# Antibody design against a DUF4873 protein

Our target was the DUF4873 domain-containing protein from an Actinomycetes bacterium.

Target sequence: MSSYVGPAQLVLPDHTCEVEVNLHEFVDLTDALQSHWRGVVMNASFEPAEVVEVHIRIPGRGEAPASLAARRLVGNGLPPFRAS

Starting antibody Fv, with heavy (HC) and light (LC) chains each numbered sequentially: VH: QVQLPESGPRLVKPSETLSLTCSVSGESINNVDYFWTWIRQHPGKGLEWIGNIYFGRYTYYSPSLKTRLTISIDTSKNQFYLRLNSATAADTAVYYCARVHDHFLSVYDGEDASVVWGQGTTVTVSS VL: DIVMTQSPLSLPVTPGEPASISCRSSQSLLLSPGSNLLDWYLQKPGQSPQLLIYLASKRASGVPDRFSGSGSGTYFTLKISRVEAEDVGVYYCMQSLQSPPTFGQGTKVEIK

A model of the two together, with the target as the first chain:
Amino acid sequence: MSSYVGPAQLVLPDHTCEVEVNLHEFVDLTDALQSHWRGVVMNASFEPAEVVEVHIRIPGRGEAPASLAARRLVGNGLPPFRAS
Amino acid sequence: QVQLPESGPRLVKPSETLSLTCSVSGESINNVDYFWTWIRQHPGKGLEWIGNIYFGRYTYYSPSLKTRLTISIDTSKNQFYLRLNSATAADTAVYYCARVHDHFLSVYDGEDASVVWGQGTTVTVSS
Amino acid sequence: DIVMTQSPLSLPVTPGEPASISCRSSQSLLLSPGSNLLDWYLQKPGQSPQLLIYLASKRASGVPDRFSGSGSGTYFTLKISRVEAEDVGVYYCMQSLQSPPTFGQGTKVEIK
């Protein structure tokens, strides 16, 4: 399974934060629509009580939309850290 | 304190839709920390995971059931639902809902895992 | 799917004696060094299942310390240091590392 531990940019509606993340891809080989990725923001001081739509940007790799609540990130499809 | 009673028809005819409701009390179902889960147990047999909903929006289904299965949530009623189309006798089981903590987080942030189960409801699929 | 195989499937026990149940997975359950996504559940007669052990070795809240879990990779063990009458029921191991989550077939523990 693909994973990423390291620096990232958390792009919020009104600002961007430099963060450390730990993300894992959960692949469903029989149904790609059930594939997703999720993880935590390890050094967050921003912990929204309600779900906020954000982008997560991984240096040198990619960017993906995500849902953030508290310290949790979740996204569907290809994770932002997947190298080709 | 947190309770998850299951409800719905106890008898379902073959080819009809099996529909169940899990009513959550003691906390908000809009808690993103949990997988809101359905599990069943066939007569005299073990446990089988059916599917869940996570973050209020991401659904995951058992491969053997996914073509017939829908799990949904209504946060205003504090309930989540199981629909299983085209029921057959093989769907006869005790159905449980459960609140499952994301065990992935406990590896990385030290939070304890927990699972709260409903009491279970027996559904028989028979003509 | 990851197949979970329990042994034994039936375990008659004498109160006060130790008991041991094993669980083997068809693939490694190691998430990270020292962390395995393997849980143990107990279903007492007439009750819903309850979580006993998570991450292979951590006791859930309220679980007596006579229960312990161990193992890594593909082989795991649940031990009861001194069986009590209230410990009867069916024990299941379960993996949640790969979708779908899967259970072992269960081990029925009963007083002989």

All structures and binding outcomes here were predicted by computer, not measured.

## 1. HC Y34->K and HC Y60->A

We began with a pair of swaps. HC Y34, in CDR-H1, had no consistent contact with the target, while HC Y60, in CDR-H2, lay against target H36 and hydrogen-bonded to it.

This candidate ranked far worse than the starting design, which remained the incumbent. HC K34 found no partner, and HC A60 only grazed target Q34. Elsewhere, HC D33 lost its salt bridge to target R72, and HC F55 lost target V51 and L68. Removing the ring at HC 60 plausibly loosened the interface, though the lysine may have contributed.

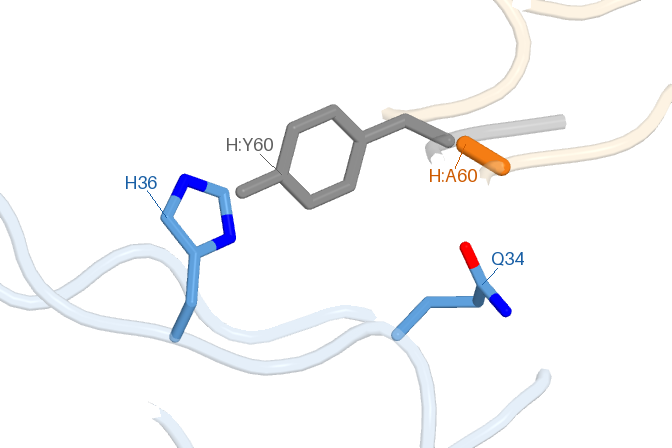
HC Y60->A, with the old side chain in gray, the new one in orange, and target Q34 and H36 in blue. Each close-up shows one of several predicted models, with close polar atoms joined by dashes; the text follows the consensus of the predictions, so the two can differ.

## 2. HC N30->S

Next came a smaller polar residue for HC N30, a CDR-H1 asparagine with no regular target partner.

The ranking hardly moved, and the incumbent stayed. Serine made no lasting contact either, although the pose shifted and HC F104 met target R38. The position seemed to accept either polar side chain.

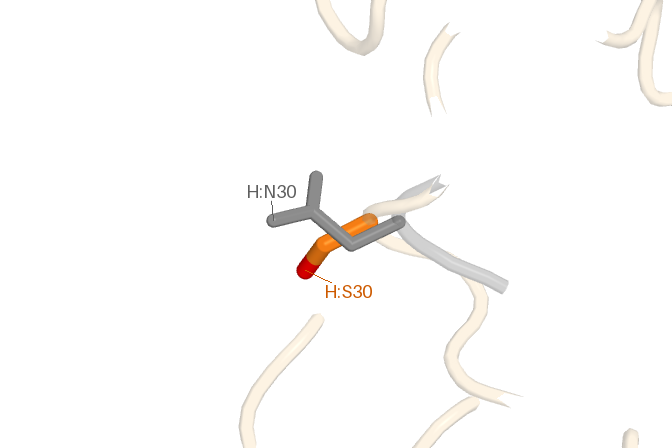
HC N30->S, with no target residue near enough to draw.

## 3. HC G56->V

This candidate put a branched side chain on HC G56, a CDR-H2 glycine that did not engage the target.

The swap was expected to enhance affinity, giving us a new incumbent. Valine did not engage the target either, so the contacts offered no explanation. It may have restricted a flexible loop whose neighboring residues did the binding.

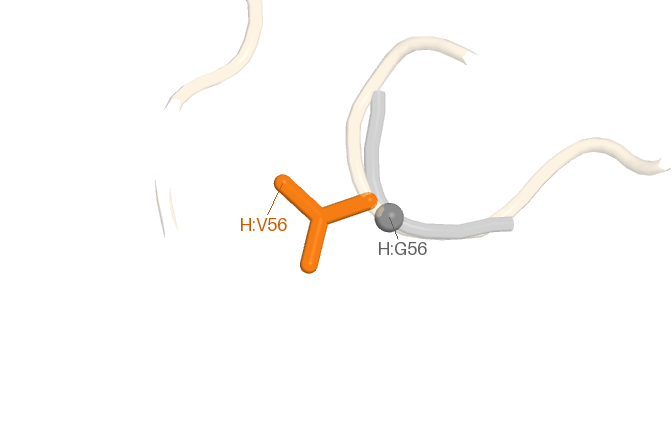
HC G56->V, with no target residue within drawing range.

## 4. HC R57->M and HC Y60->R

We stayed in CDR-H2. In the incumbent, HC R57 formed a salt bridge with target E53, while HC Y60 rested on target H36 and now hydrogen-bonded to target N76.

The pair ranked worse and was dropped. HC M57 merely brushed target E53 and S67. HC R60 touched and hydrogen-bonded to target H36 and Q34, the latter through its backbone. HC Y58 also reached target G75, and HC D102 paired with target R72. These gains apparently could not repay the lost charge pair, the lost tyrosine, or both.

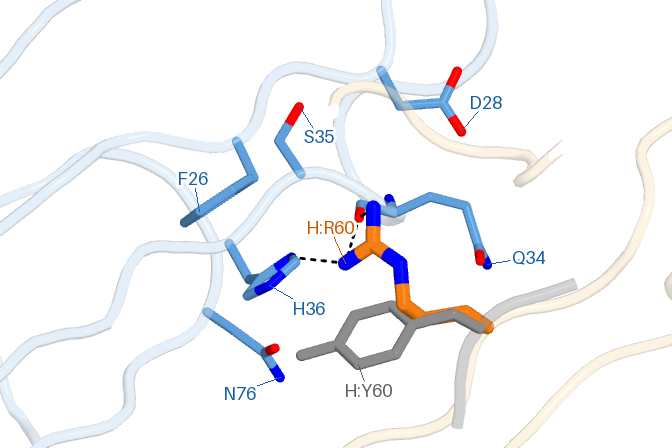
HC Y60->R among target F26, D28, Q34, S35, H36 and N76.

## 5. HC Y54->W and HC L105->Q

Here one side chain grew and another turned polar. HC Y54, in CDR-H2, sat against target R38 and V74, and HC L105, in CDR-H3, against target G39, V40 and R72.

Together, the swaps were expected to reduce affinity sharply, and neither was kept. Tryptophan added target R72 to the tyrosine's contacts, but glutamine retained only R72. HC D33 gained a backbone hydrogen bond with that arginine, while HC Y60 lost its bond to target N76. Lost hydrophobic contact or the bulkier ring could each have been responsible.

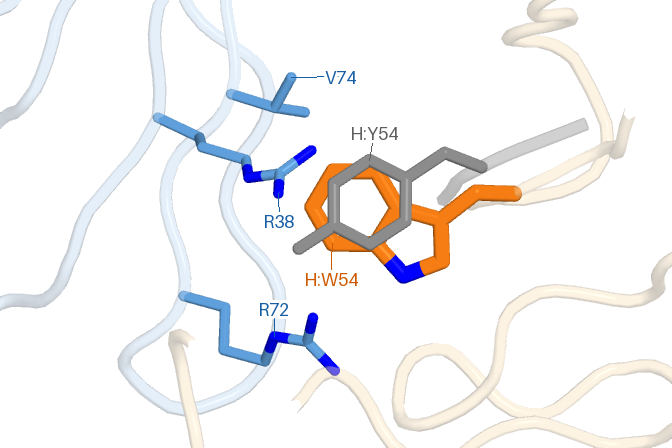
HC Y54->W beside target R38, R72 and V74.

## 6. HC D102->Y

What about trading a charge for a ring? HC D102, in CDR-H3, formed a salt bridge with target R38.

With tyrosine there, the candidate ranked far worse than the incumbent and was discarded. The antibody could no longer be placed reliably on the target, so we had no new contacts to read. A small acid was probably needed to balance that arginine, and a large neutral ring may also have crowded it.

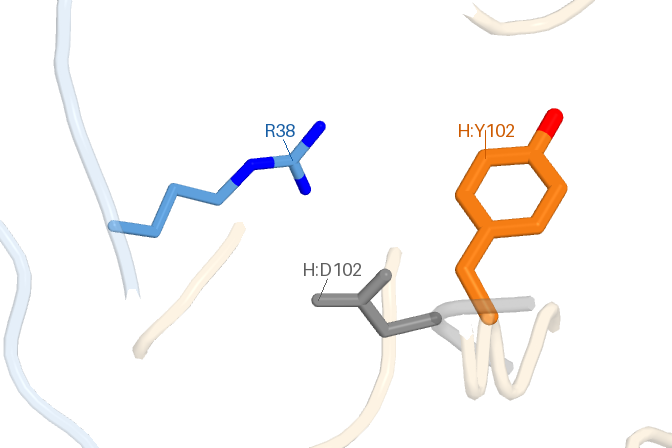
HC D102->Y with target R38.

## 7. HC F55->I and HC L105->V

Both swaps trimmed hydrophobic residues. HC F55, in CDR-H2, covered target V51, S67, L68, A69, R72 and V74, while HC L105 met target G39, V40 and R72.

The prediction was for reduced affinity, so the incumbent held. Isoleucine reached only target V51 and V74, valine lost target G39, and HC Y60 gave up its bond to target N76. The smaller side chains likely filled this surface less well, although their effects could not be separated.

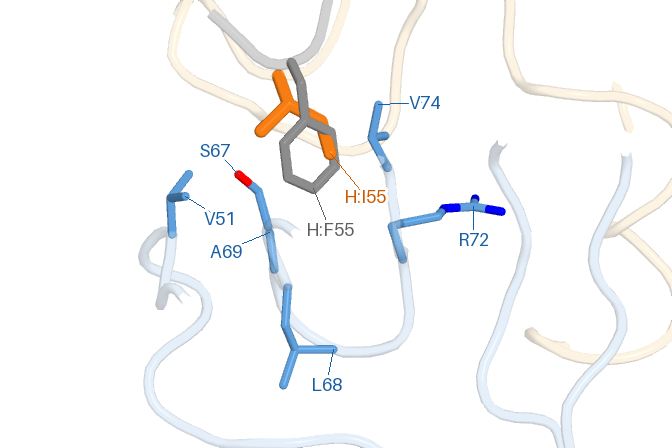
HC F55->I facing target V51, S67, L68, A69, R72 and V74.

## 8. HC Y61->T

HC Y61, in CDR-H2, was linked to target Q34 by a backbone hydrogen bond.

Threonine left the ranking essentially unchanged and was not adopted. The bond survived, and HC D102 picked up a salt bridge to target R72. A backbone interaction presumably depended little on which side chain was attached.

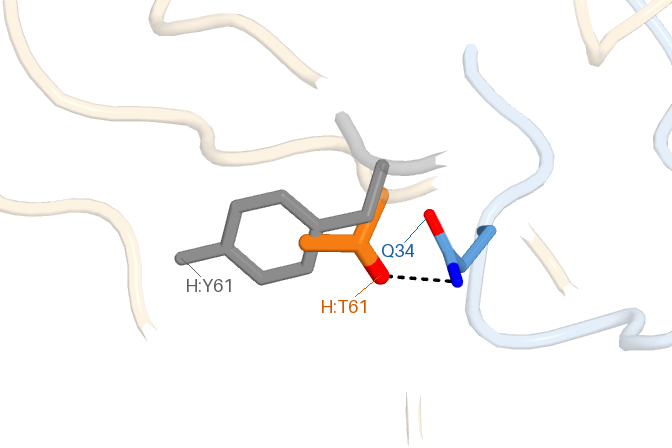
HC Y61->T next to target Q34.

## 9. HC R57->K

We returned to HC R57, the CDR-H2 salt-bridge partner of target E53, this time with lysine.

The candidate ranked about level with the incumbent, so arginine stayed. Lysine preserved the bridge and added a hydrogen bond to target S67. That suggested either positive side chain could serve here, and that an extra hydrogen bond need not bring a gain.

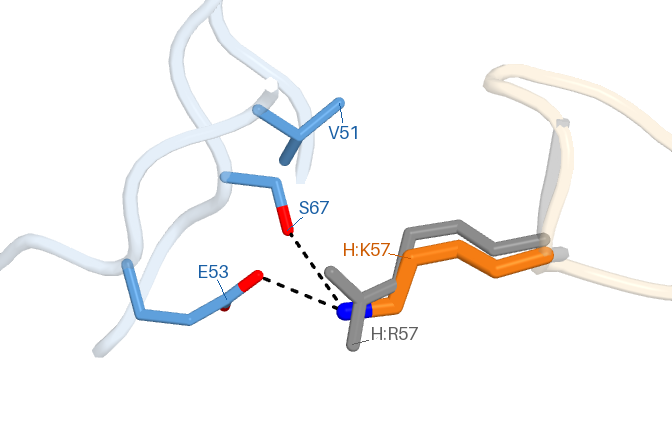
HC R57->K with target V51, E53 and S67.

## 10. HC Y108->V

In CDR-H3, HC Y108 leaned on target N22 and V40 and hydrogen-bonded to the asparagine.

Valine ranked better, and this candidate became the incumbent. HC V108 touched both residues without the hydrogen bond. HC V32 gained target R72, and LC L31 formed a backbone hydrogen bond with target H24, while HC L105 lost target G39. A compact hydrophobic residue may have let both chains settle more comfortably against the target.

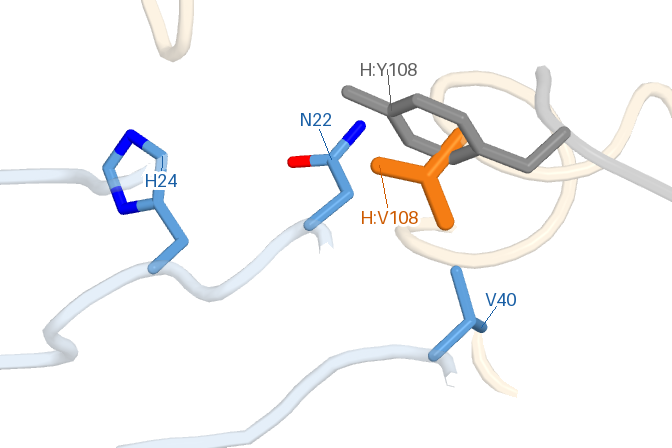
HC Y108->V near target N22, H24 and V40.

## 11. LC N36->Y and LC Q98->F

That brought us to the LC. In CDR-L1, LC N36 had no persistent target contact, and in CDR-L3, LC Q98 touched target L29.

These aromatic swaps were expected to enhance affinity, and both were carried forward. LC Y36 remained off the interface, whereas LC F98 lay against target M1 as well as L29. LC I2 also reached target L29, and HC F104 lost target G39. Phenylalanine plausibly suited this hydrophobic patch better than glutamine, but an indirect benefit from the tyrosine remained possible.

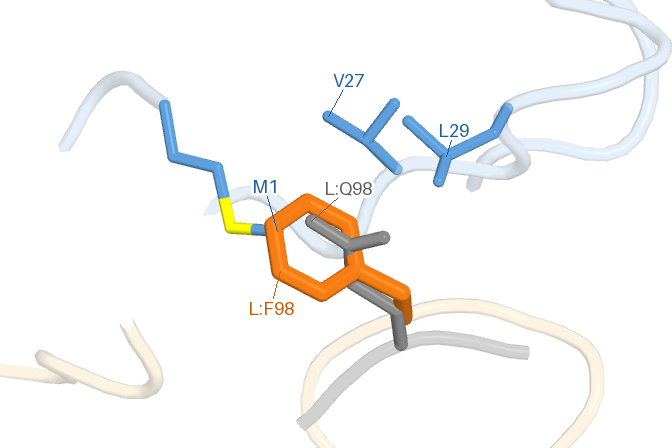
LC Q98->F alongside target M1, V27 and L29.

## 12. HC E111->A

In the new incumbent, HC E111 of CDR-H3 made a salt bridge with target R72.

Cutting it back to alanine gave a candidate that ranked worse, and the glutamate was retained. Alanine had no stable target contact. The charge pair therefore seemed useful, even with other antibody acids nearby.

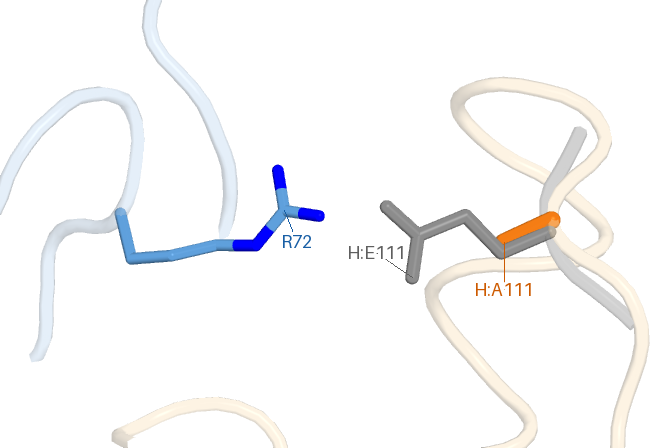
HC E111->A with target R72.

## 13. HC F55->V and HC F104->Y

Two phenylalanines changed together. HC F55 still spanned target V51, S67, L68, A69, R72 and V74, and HC F104, in CDR-H3, sat against target H24, F26 and R38.

A large reduction in affinity was predicted, leaving the incumbent in place. Valine, like isoleucine earlier, held only target V51 and V74. Tyrosine gained a hydrogen bond to target N22 but lost target R38. Reduced coverage at HC 55 was again a likely cost, though neither swap was tested alone.

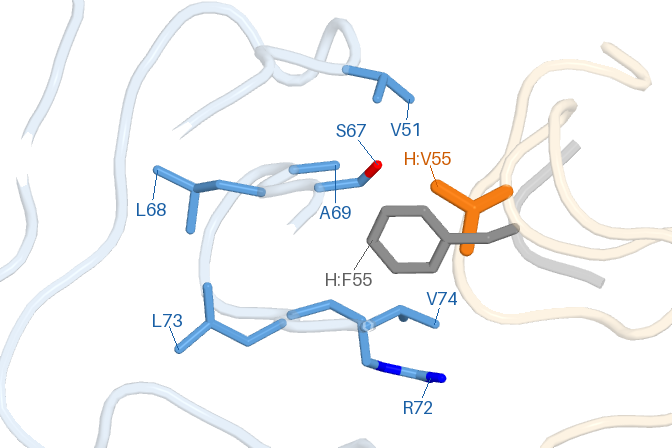
HC F55->V opposite target V51, S67, L68, A69, R72, L73 and V74.

## 14. HC L105->I

This swap moved only a branch point in CDR-H3. By now, HC L105 contacted just target R72.

The isomer ranked worse and was set aside. Isoleucine still touched target R72, but HC E111 lost its salt bridge to that residue. Branching nearer the backbone may have disturbed the loop or the arginine's position.

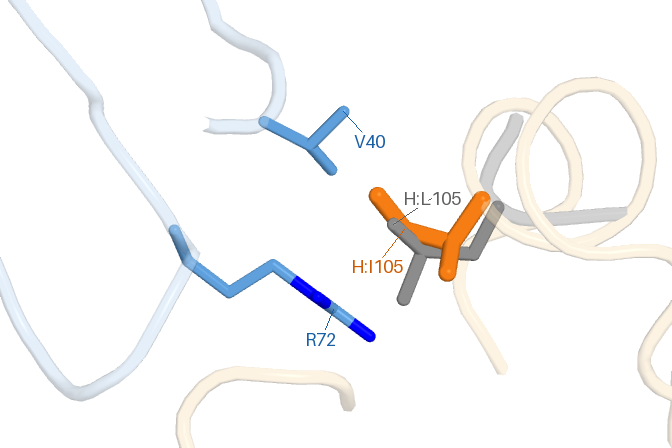
HC L105->I beside target V40 and R72.

## 15. HC Y54->N and LC L37->E

Each chain took a swap here. HC Y54 lay against target R38 and V74, while LC L37, in CDR-L1, just skimmed target F26.

The combination was expected to reduce affinity and went no further. Asparagine kept only a faint contact with target V74, and glutamate found no partner. HC V32 gained target A70 and a backbone bond with target R72, and HC V56 met target V51, but HC F55 slipped off target V51, S67 and L68. The tyrosine may have helped position its neighbor, and a charge near target F26 could also have hurt.

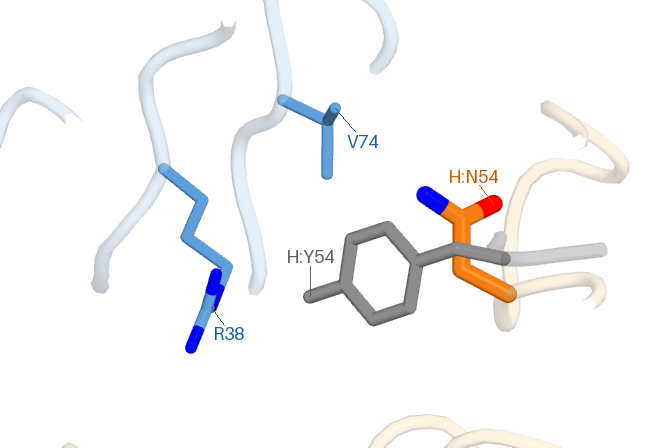
HC Y54->N with target R38 and V74.

## 16. HC V108->D and LC F98->A

This candidate revisited two altered positions. HC V108 touched target N22 and V40, and LC F98 touched target M1 and L29.

It ranked far worse, and the incumbent stood. Aspartate hydrogen-bonded to target N22 but lost V40, while alanine kept only target L29. HC F104 also left target R38, and the bridge from HC E111 to target R72 broke. Losing hydrophobic contact at either site, or both, was the likely cause.

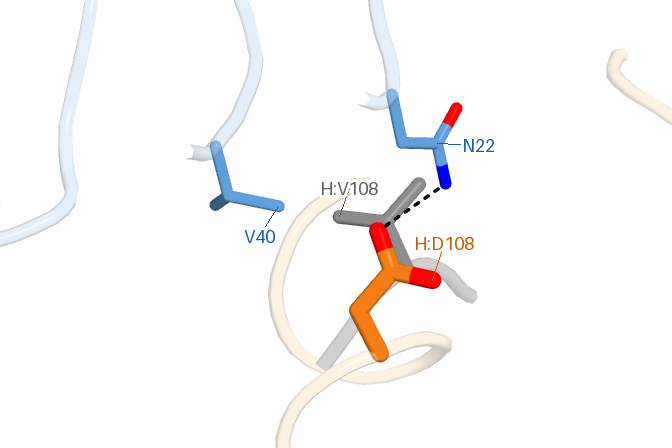
HC V108->D near target N22 and V40.

## The best design and what this target wanted

Candidate 11 was the best overall and ranked far better than the start. It carried HC G56->V, HC Y108->V, LC N36->Y and LC Q98->F, and its interface was predicted with confidence.

Final sequence: VH: QVQLPESGPRLVKPSETLSLTCSVSGESINNVDYFWTWIRQHPGKGLEWIGNIYFVRYTYYSPSLKTRLTISIDTSKNQFYLRLNSATAADTAVYYCARVHDHFLSVVDGEDASVVWGQGTTVTVSS VL: DIVMTQSPLSLPVTPGEPASISCRSSQSLLLSPGSYLLDWYLQKPGQSPQLLIYLASKRASGVPDRFSGSGSGTYFTLKISRVEAEDVGVYYCMQSLFSPPTFGQGTKVEIK

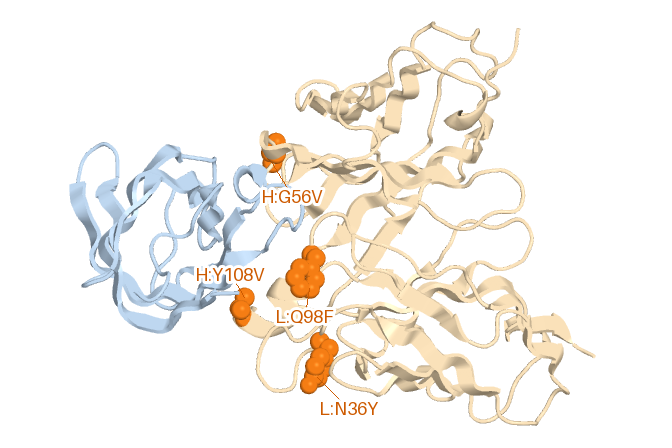
The final complex, with the target in pale blue, the antibody in pale orange, and side chains that differ from the start as orange spheres.

So what did the predictions favor? First came complementary charges: HC D102 against target R38 and HC E111 against target R72, each supported by a single swap. HC D33 and D109, never varied, also paired with target R72, and D109 with target R71. Opposite target E53, either arginine or lysine served at HC 57.

Second, they favored keeping the aromatic residues: HC Y54 at target R38 and V74, HC F55 across the surface around target A69 and V74, HC Y60 at target H36, HC F104 at target H24 and F26, and LC F98 at target M1 and L29. That evidence came from paired swaps, so individual contributions remained uncertain.

Third, they favored particular aliphatic shapes: leucine at HC 105, a compact valine at HC 108 against target V40, and valine over glycine at HC 56.

The changes to avoid, by these predictions, were removing the acids that faced target arginines, shrinking HC F55, and giving up hydrophobic contact in exchange for a hydrogen bond.